The target is dihydrofolate reductase from Schistosoma.

Target sequence: MEFFKSITTKAHPGLKNAVVMGRVTWESIPESFKPLKDRINIVVSSKLSHAPPCVQIVPNLNAAIDLLYNEEFSSIVDEVFIIGGHRLYEVS

Starting minibinder sequence: NEEERERLKEELFEFRLEKLIEMESIVEQYSEEEADRFIKNAKRLFELFFEALSGNMSEEELEKEFKRLFPRPSSPIGLLYQFMLEFYREYLQ

Computed backbone of the complex, before any changes:
Amino acid sequence: MEFFKSITTKAHPGLKNAVVMGRVTWESIPESFKPLKDRINIVVSSKLSHAPPCVQIVPNLNAAIDLLYNEEFSSIVDEVFIIGGHRLYEVS
Amino acid sequence: NEEERERLKEELFEFRLEKLIEMESIVEQYSEEEADRFIKNAKRLFELFFEALSGNMSEEELEKEFKRLFPRPSSPIGLLYQFMLEFYREYLQ
Repeated sequence: MEFFKSITTKAHPGLKNAVVMGRVTWESIPESFKPLKDRINIVVSSKLSHAPPCVQIVPNLNAAIDLLYNEEFSSIVDEVFIIGGHRLYEVS
Repeated sequence: NEEERERLKEELFEFRLEKLIEMESIVEQYSEEEADRFIKNAKRLFELFFEALSGNMSEEELEKEFKRLFPRPSSPIGLLYQFMLEFYREYLQ
């Protein structure tokens, strides 16, 4: 059985993968597992006002995509795993 | 032992997270109240499966506990239960 952690964490050297989640998924995570280690955590929510350091909250999926194409993120992000299990092959 | 319990907890969490992400298109349409209820129930379901796997609860006992805790589960909770039951069956083989 291949685990979500192994798939979403495995990135080329020097890079990290991003995981984009909705509020329901994020808030369903036990506190001891937040944030997801070794991955860039992006949470899509218009309601959340607080997040741990290193977690990005964006109001919608388009904002998440815009954030990921920003030069600061596009230079460090390898693969993106977004809501519904879809994968973006490249951040460019 | 505690190391095995922590590893089980992590494995179960990772599987559940994967399934919750796959279900996001369903739950993102929820009202705030529906979302809060689903979040609470999904956490309770995680705890049920963790204890069942830790204590070697039989599948029959697990289903009895599920029905007691969730006598009228929402469709998404029922789906999550089925996913986690697949994990349970594989883990005990």

All structures and effects on binding described here come from structure prediction, and are plausible estimates rather than measurements.

The first variant carries L17→N, in helix 1 of the binder, and is predicted to destabilize the complex with the target. In the starting design, the leucine rests against target residues F4, I29 and L36, whereas with asparagine the binder cannot be placed with confidence. A polar amide is presumably a poor partner for these hydrophobic side chains, which cannot replace the hydrogen bonds it makes with water.

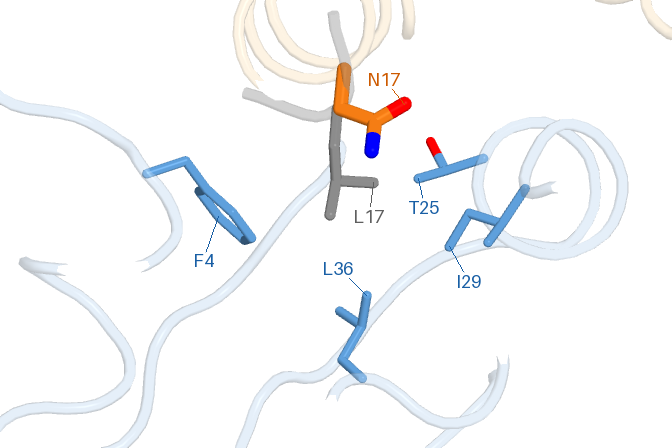
The binder's L17→N mutation, with the old side chain in gray, the new one in orange, and target residues F4, T25, I29 and L36 in blue. Each close-up shows one of several predicted models, with close polar atoms joined by dashes; the text counts only contacts that most of the models share.

One turn along the helix, L20→Y probably leaves the binder holding the target less tightly, according to the prediction. The leucine only grazes target T25 and S28, and the tyrosine variant has no reliable bound arrangement. There may be too little room here for an aromatic ring.

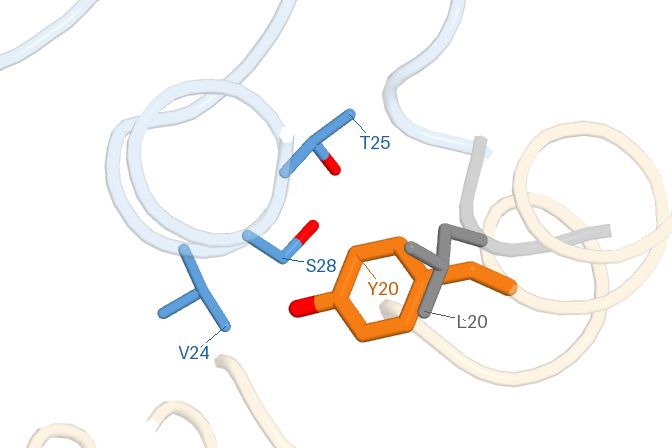
The binder's L20→Y mutation beside target V24, T25 and S28.

The I39→S variant, altered in helix 2, is computed to perform on par with the running best. Isoleucine lies against target V24 and E27, but the serine variant's placement is uncertain, so its contacts cannot explain the tie. The starting design remains the running best.

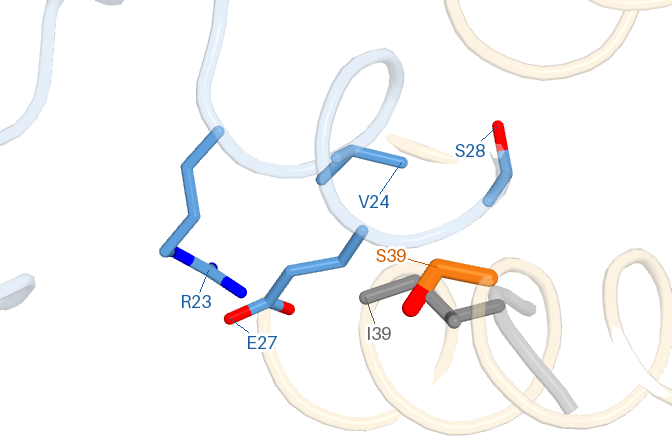
I39→S on the binder, with target R23, V24, E27 and S28.

In the model, S25→D in helix 1 appears to leave the binder far better at binding the target. Serine has no consistent target contact, while aspartate just reaches target G85 and H86. Elsewhere, binder F15 now meets target M1 and binder F46 meets target P30, although binder E14 loses its hydrogen bond to the backbone of target K5 and binder K43 approaches the like-charged target K34. The aspartate's light contacts hardly explain so large a gain, which may reflect a shift in how the whole binder sits. This variant becomes the running best.

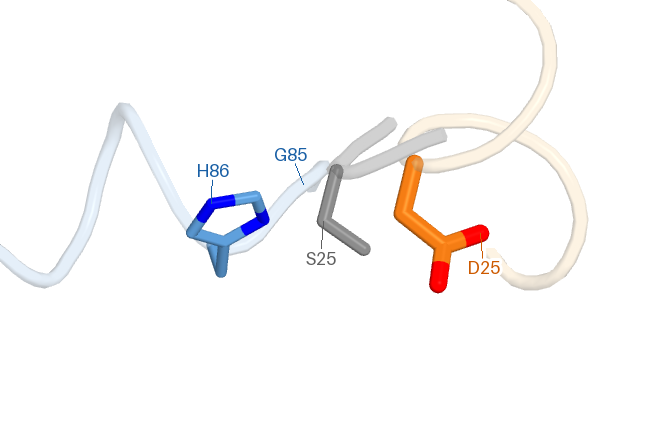
The binder's S25→D mutation near target G85 and H86.

Made on this new background, L20→A is likely a large setback for predicted binding. The leucine's glancing contact with target T25 and S28 gives way to a complex that cannot be modelled confidently. Since both a larger and a smaller side chain fare worse, leucine seems to supply the right bulk, perhaps supporting neighbouring binder residues as well.

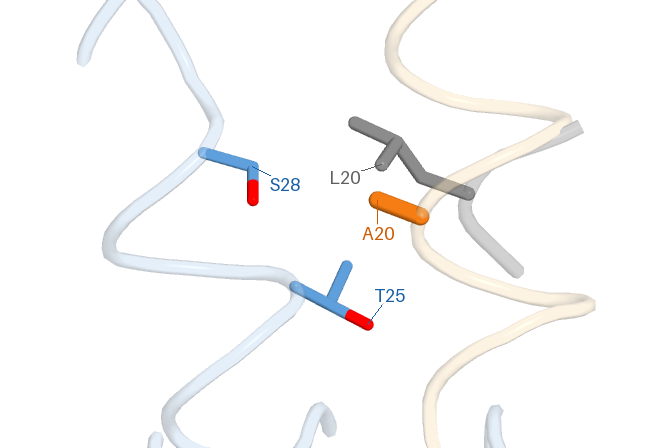
L20→A on the binder, with target T25 and S28.

The modelled effect of E14→Q, in helix 1, is a probable impairment. Glutamine lies against target K5 just as glutamate does, and binder E10 gains a salt bridge to that lysine. Removing a negative charge beside the lysine could carry a cost, but the contacts themselves do not account for the decline.

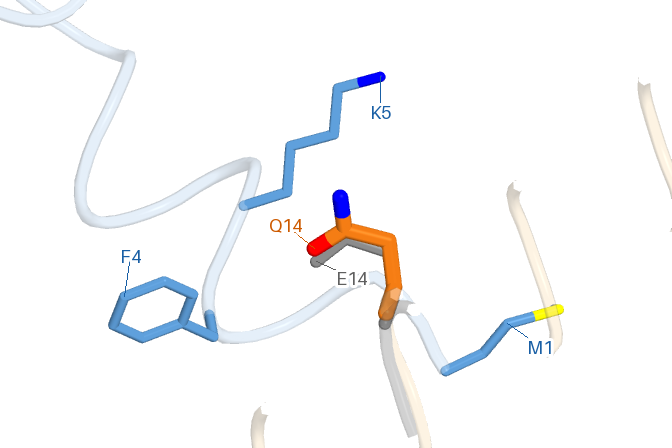
The binder's E14→Q mutation beside target M1, F4 and K5.

At the next binder position, F15→Y is predicted to destabilize the complex. Phenylalanine leans on target M1, whereas tyrosine keeps no steady hold on the target. The added hydroxyl may make the ring less suited to the nonpolar methionine side chain.

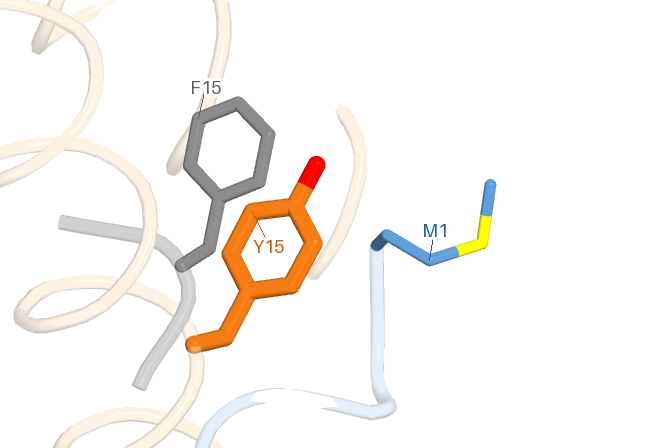
F15→Y on the binder, with target M1.

L20→Y, now combined with the binder's D25, is expected to leave the binder gripping the target far less tightly than the running best. Leucine again brushes target T25 and S28, and tyrosine again yields no dependable placement. The agreement across two backgrounds supports the inference that space at this position is limited.

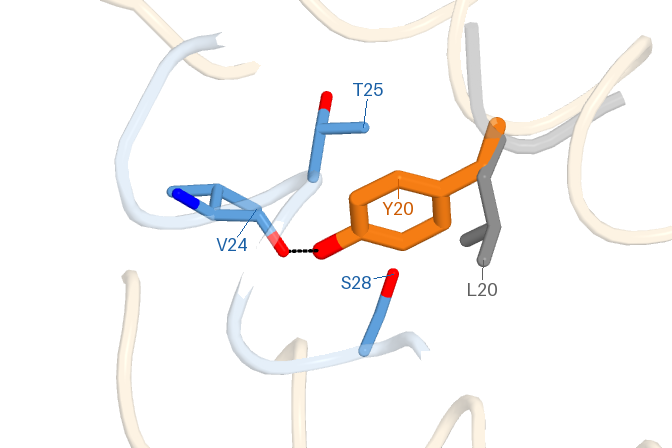
The binder's L20→Y mutation with target V24, T25 and S28.

Against the target, the E14→K variant is computed to perform far worse than the running best. Glutamate sits against target K5, and after the charge reversal no convincing complex emerges. Repulsion between the two lysines is a plausible cause.

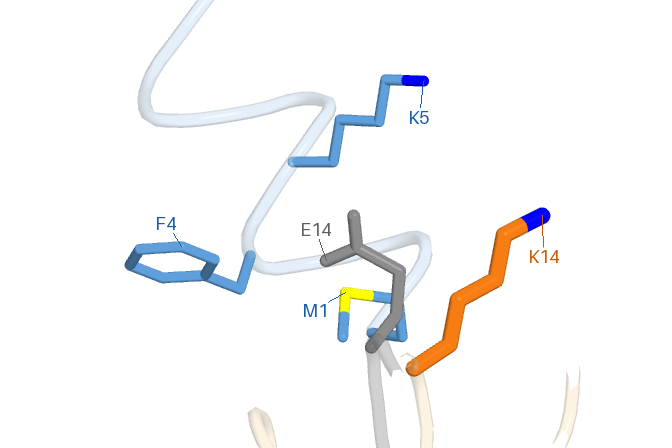
E14→K on the binder, near target M1, F4 and K5.

Further along helix 1, E28→Q appears in the model to leave the binder worse at binding the target. Glutamate lightly touches target R87 and L88, while glutamine reaches only R87, and binder E10 gains a salt bridge with target K5. Weaker attraction to the arginine might matter on this background, though such marginal contacts are thin evidence. The running best still carries S25→D alone.

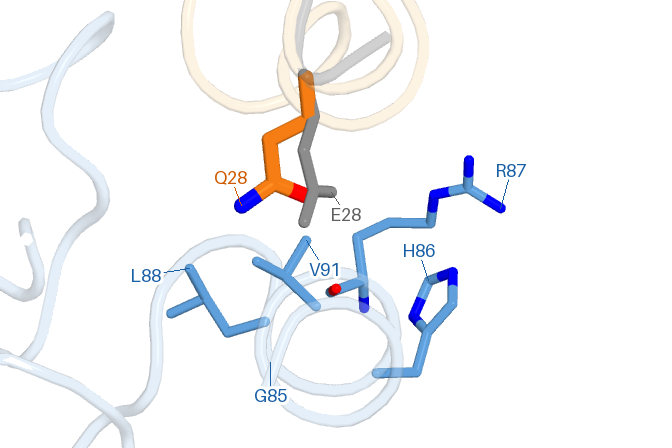
The binder's E28→Q mutation with target G85, H86, R87, L88 and V91.

R16→Y, also in helix 1, is likely a large improvement in predicted binding. Both residues hydrogen-bond to the backbone of target S28, but tyrosine also settles against target P30. Binder E24 gains contact with target G22 and a hydrogen bond to the backbone of target T25, and binder K43 is no longer close to target K34. Aromatic rings often stack well on proline, so tyrosine plausibly adds nonpolar contact without giving up the polar one. The mutation joins S25→D in the running best.

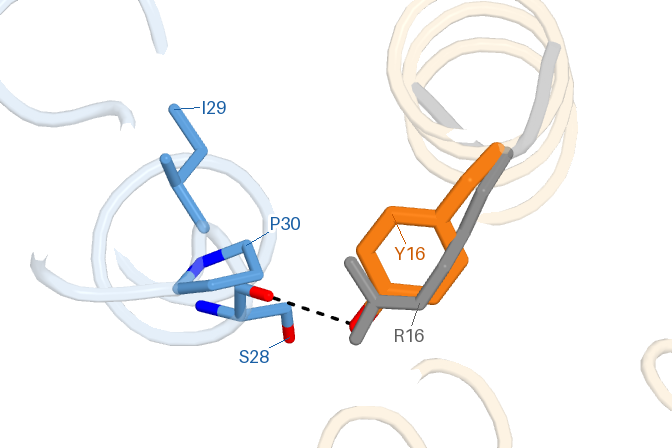
R16→Y on the binder, beside target S28, I29 and P30.

For I39→T in helix 2, the prediction is a probable wash. Threonine keeps the isoleucine's contacts with target V24 and E27, and binder K43 now rests on target I29 and P30. Together with the serine result, this suggests that the position does not need a large hydrophobic residue. The mutation is not carried forward.

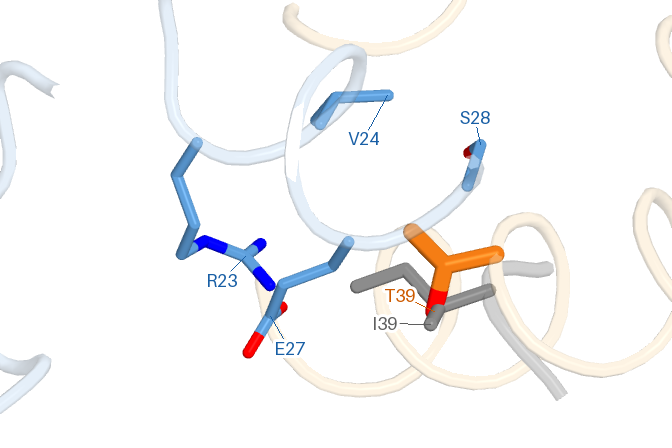
The binder's I39→T mutation with target R23, V24, E27 and S28.

K67→R, in helix 3, is predicted to leave the stability of the complex essentially unchanged. Neither side chain makes a lasting contact with the target, and both are positively charged, so little effect would be anticipated. Lysine is retained.

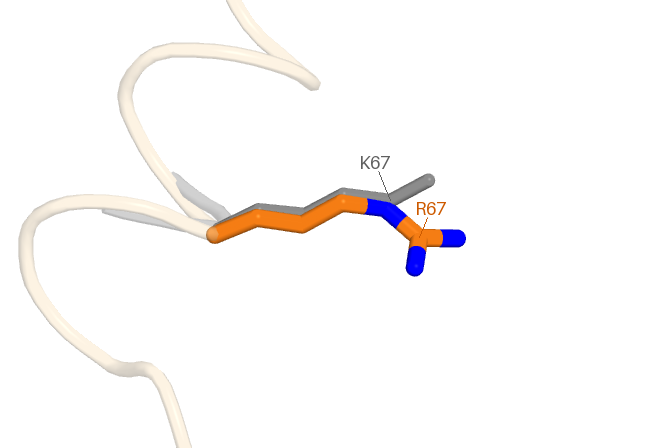
K67→R on the binder, with no target residue close enough to be drawn.

In helix 2, F46→L probably leaves the binder attached less tightly in the model. Phenylalanine spans target P30 and F33, whereas leucine reaches only P30. Binder F50 picks up a contact with target F33, but binder K9 loses its own, and binder Y16 parts from target P30. The larger ring may therefore both cover this patch and keep its neighbours in position.

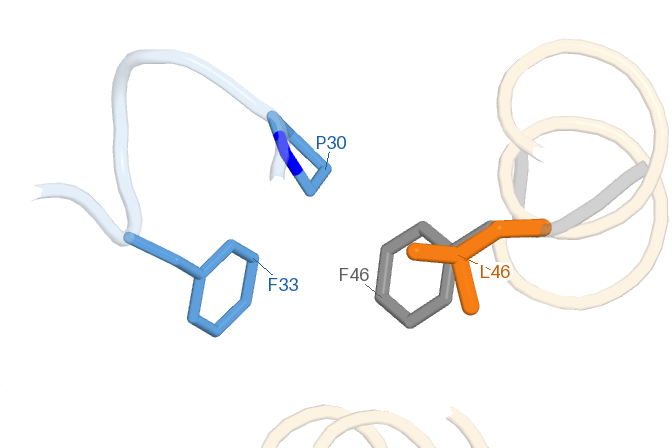
The binder's F46→L mutation beside target P30 and F33.

The E14→K variant, this time with the binder's Y16 present, is computed to perform worse than the running best. On this background glutamate both lies against target K5 and hydrogen-bonds to its backbone. Lysine instead contacts target M1 and forms a salt bridge with target E2, but its charge sits close to that of target K5, and binder E18 loses its packing against target F4. The new salt bridge apparently fails to repay the repulsion and lost contacts.

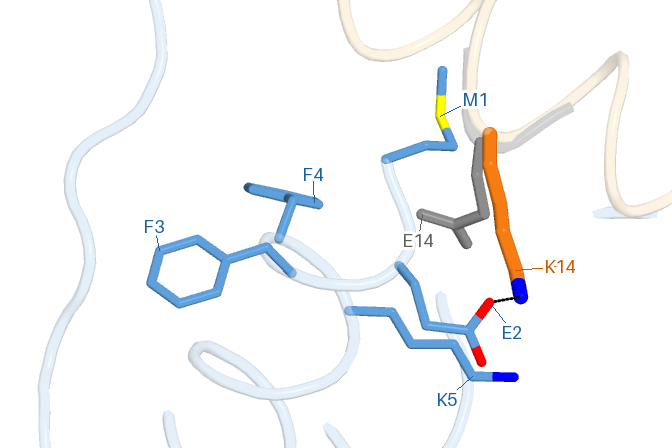
E14→K on the binder, with target M1, E2, F3, F4 and K5.

On the same background, E14→Q appears to leave the modelled binder no better or worse at binding the target. Glutamine stays against target K5 but gives up the backbone hydrogen bond. Meanwhile binder D25 gains contact with target H86 and a hydrogen bond to the backbone of target R87, and binder F87 meets target M1. These additions may offset the loss, and the cost of neutralizing this position seems to depend on context. Glutamate is kept.

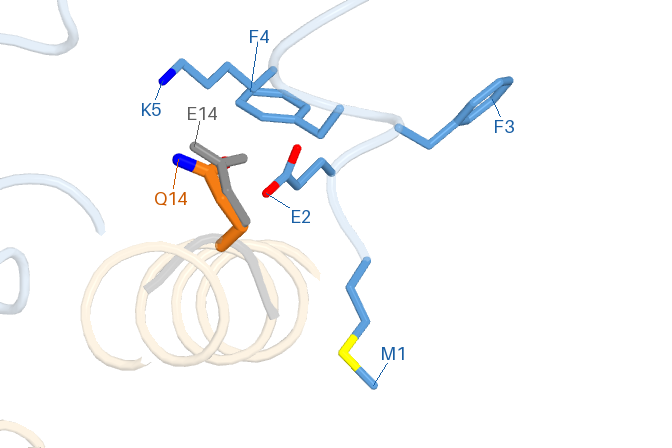
The binder's E14→Q mutation alongside target M1, E2, F3, F4 and K5.

E28→I is likely a wash for predicted binding. In the running best this binder glutamate merely skims target V24, and isoleucine does the same. With the side chain no longer touching target R87, its charge may matter less than it did for the glutamine variant. The running best is unchanged.

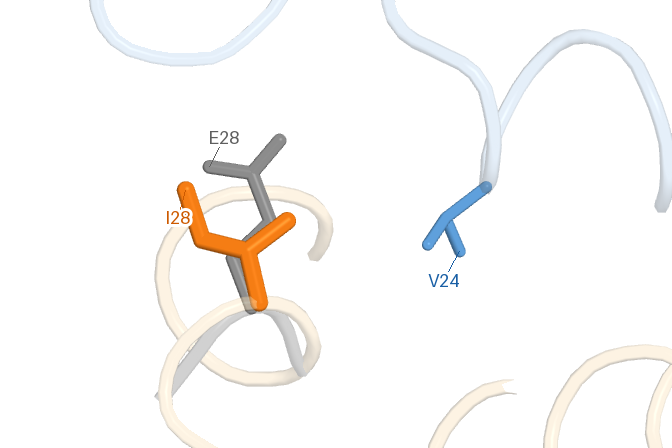
E28→I on the binder, near target V24.

The computed effect of E33→A, in helix 2, is probably neutral. Neither glutamate nor alanine engages the target consistently, and both are well suited to a helix, which may explain the tolerance. This mutation is not adopted.

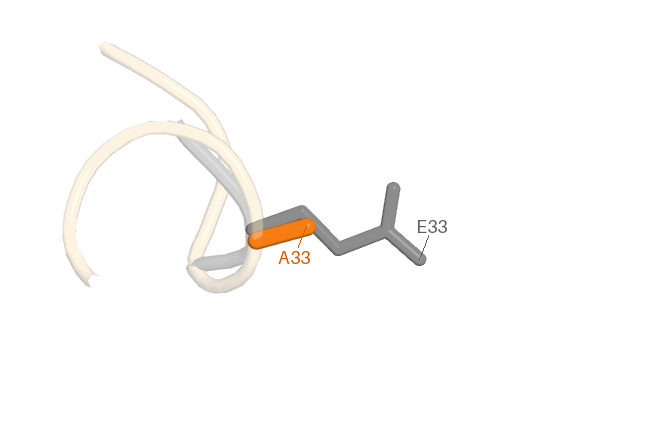
The binder's E33→A mutation, with no target residue near enough to show.

E18→D, in helix 1, is predicted to leave the complex about as stable as before. Glutamate rests on target F4 and hydrogen-bonds to its backbone, while the shorter aspartate makes no persistent contact. Binder E24 also loses its hydrogen bond to the backbone of target T25. These losses do not explain the even result, and suggest that some modelled contacts contribute little. Glutamate stays.

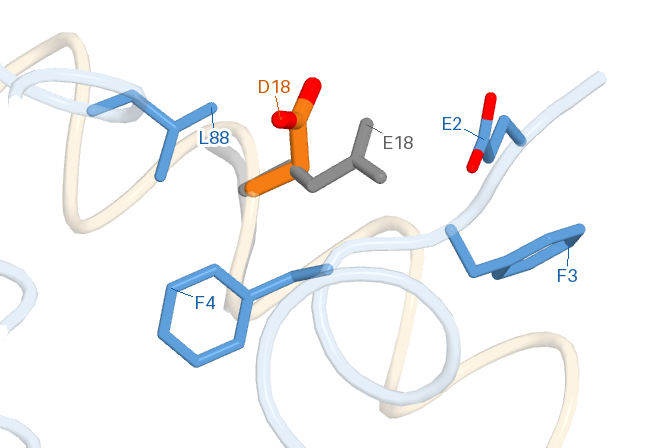
E18→D on the binder, with target E2, F3, F4 and L88.

The best design overall carries S25→D and R16→Y. It is predicted to bind far better than the starting design, and its interface is modelled with confidence.

Final sequence: NEEERERLKEELFEFYLEKLIEMEDIVEQYSEEEADRFIKNAKRLFELFFEALSGNMSEEELEKEFKRLFPRPSSPIGLLYQFMLEFYREYLQ

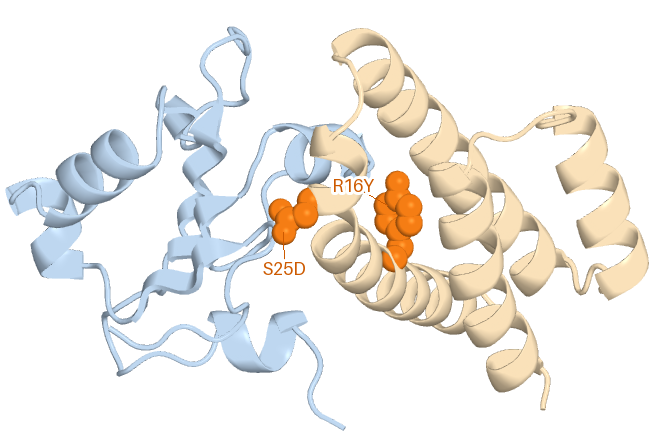
The whole final complex, with the target in pale blue, the binder in pale orange, and the side chains changed by S25→D and R16→Y as orange spheres.

The predictions favor a binder whose first helix presents a hydrophobic face to this target. Binder F13, L17 and I21 together cover target F4, I29, P30, F33, L36 and I83, although only L17 of these three is tested by mutation. Around target P30, aromatic residues are preferred at binder positions 16 and 46, with tyrosine at 16 also bonding to the backbone of target S28. Binder position 20 favors a medium-sized leucine, and position 25 favors aspartate over serine despite little direct contact.

Polar contacts surround this core. Glutamate at binder position 14 suits target K5, with glutamine matching it on only one background. Among untested positions, binder E24 hydrogen-bonds to target T25, binder K43 bonds to the backbone of target E27, and binder E32 and D36 form salt bridges with target R23, the former also reaching target K47. The substitutions tried at binder positions 18, 33, 39 and 67 make little predicted difference, and position 28 gives mixed results. The predictions argue against a polar residue at binder position 17, a much larger or smaller one at 20, a positive charge at 14, an added hydroxyl at 15, and loss of the aromatic ring at 46.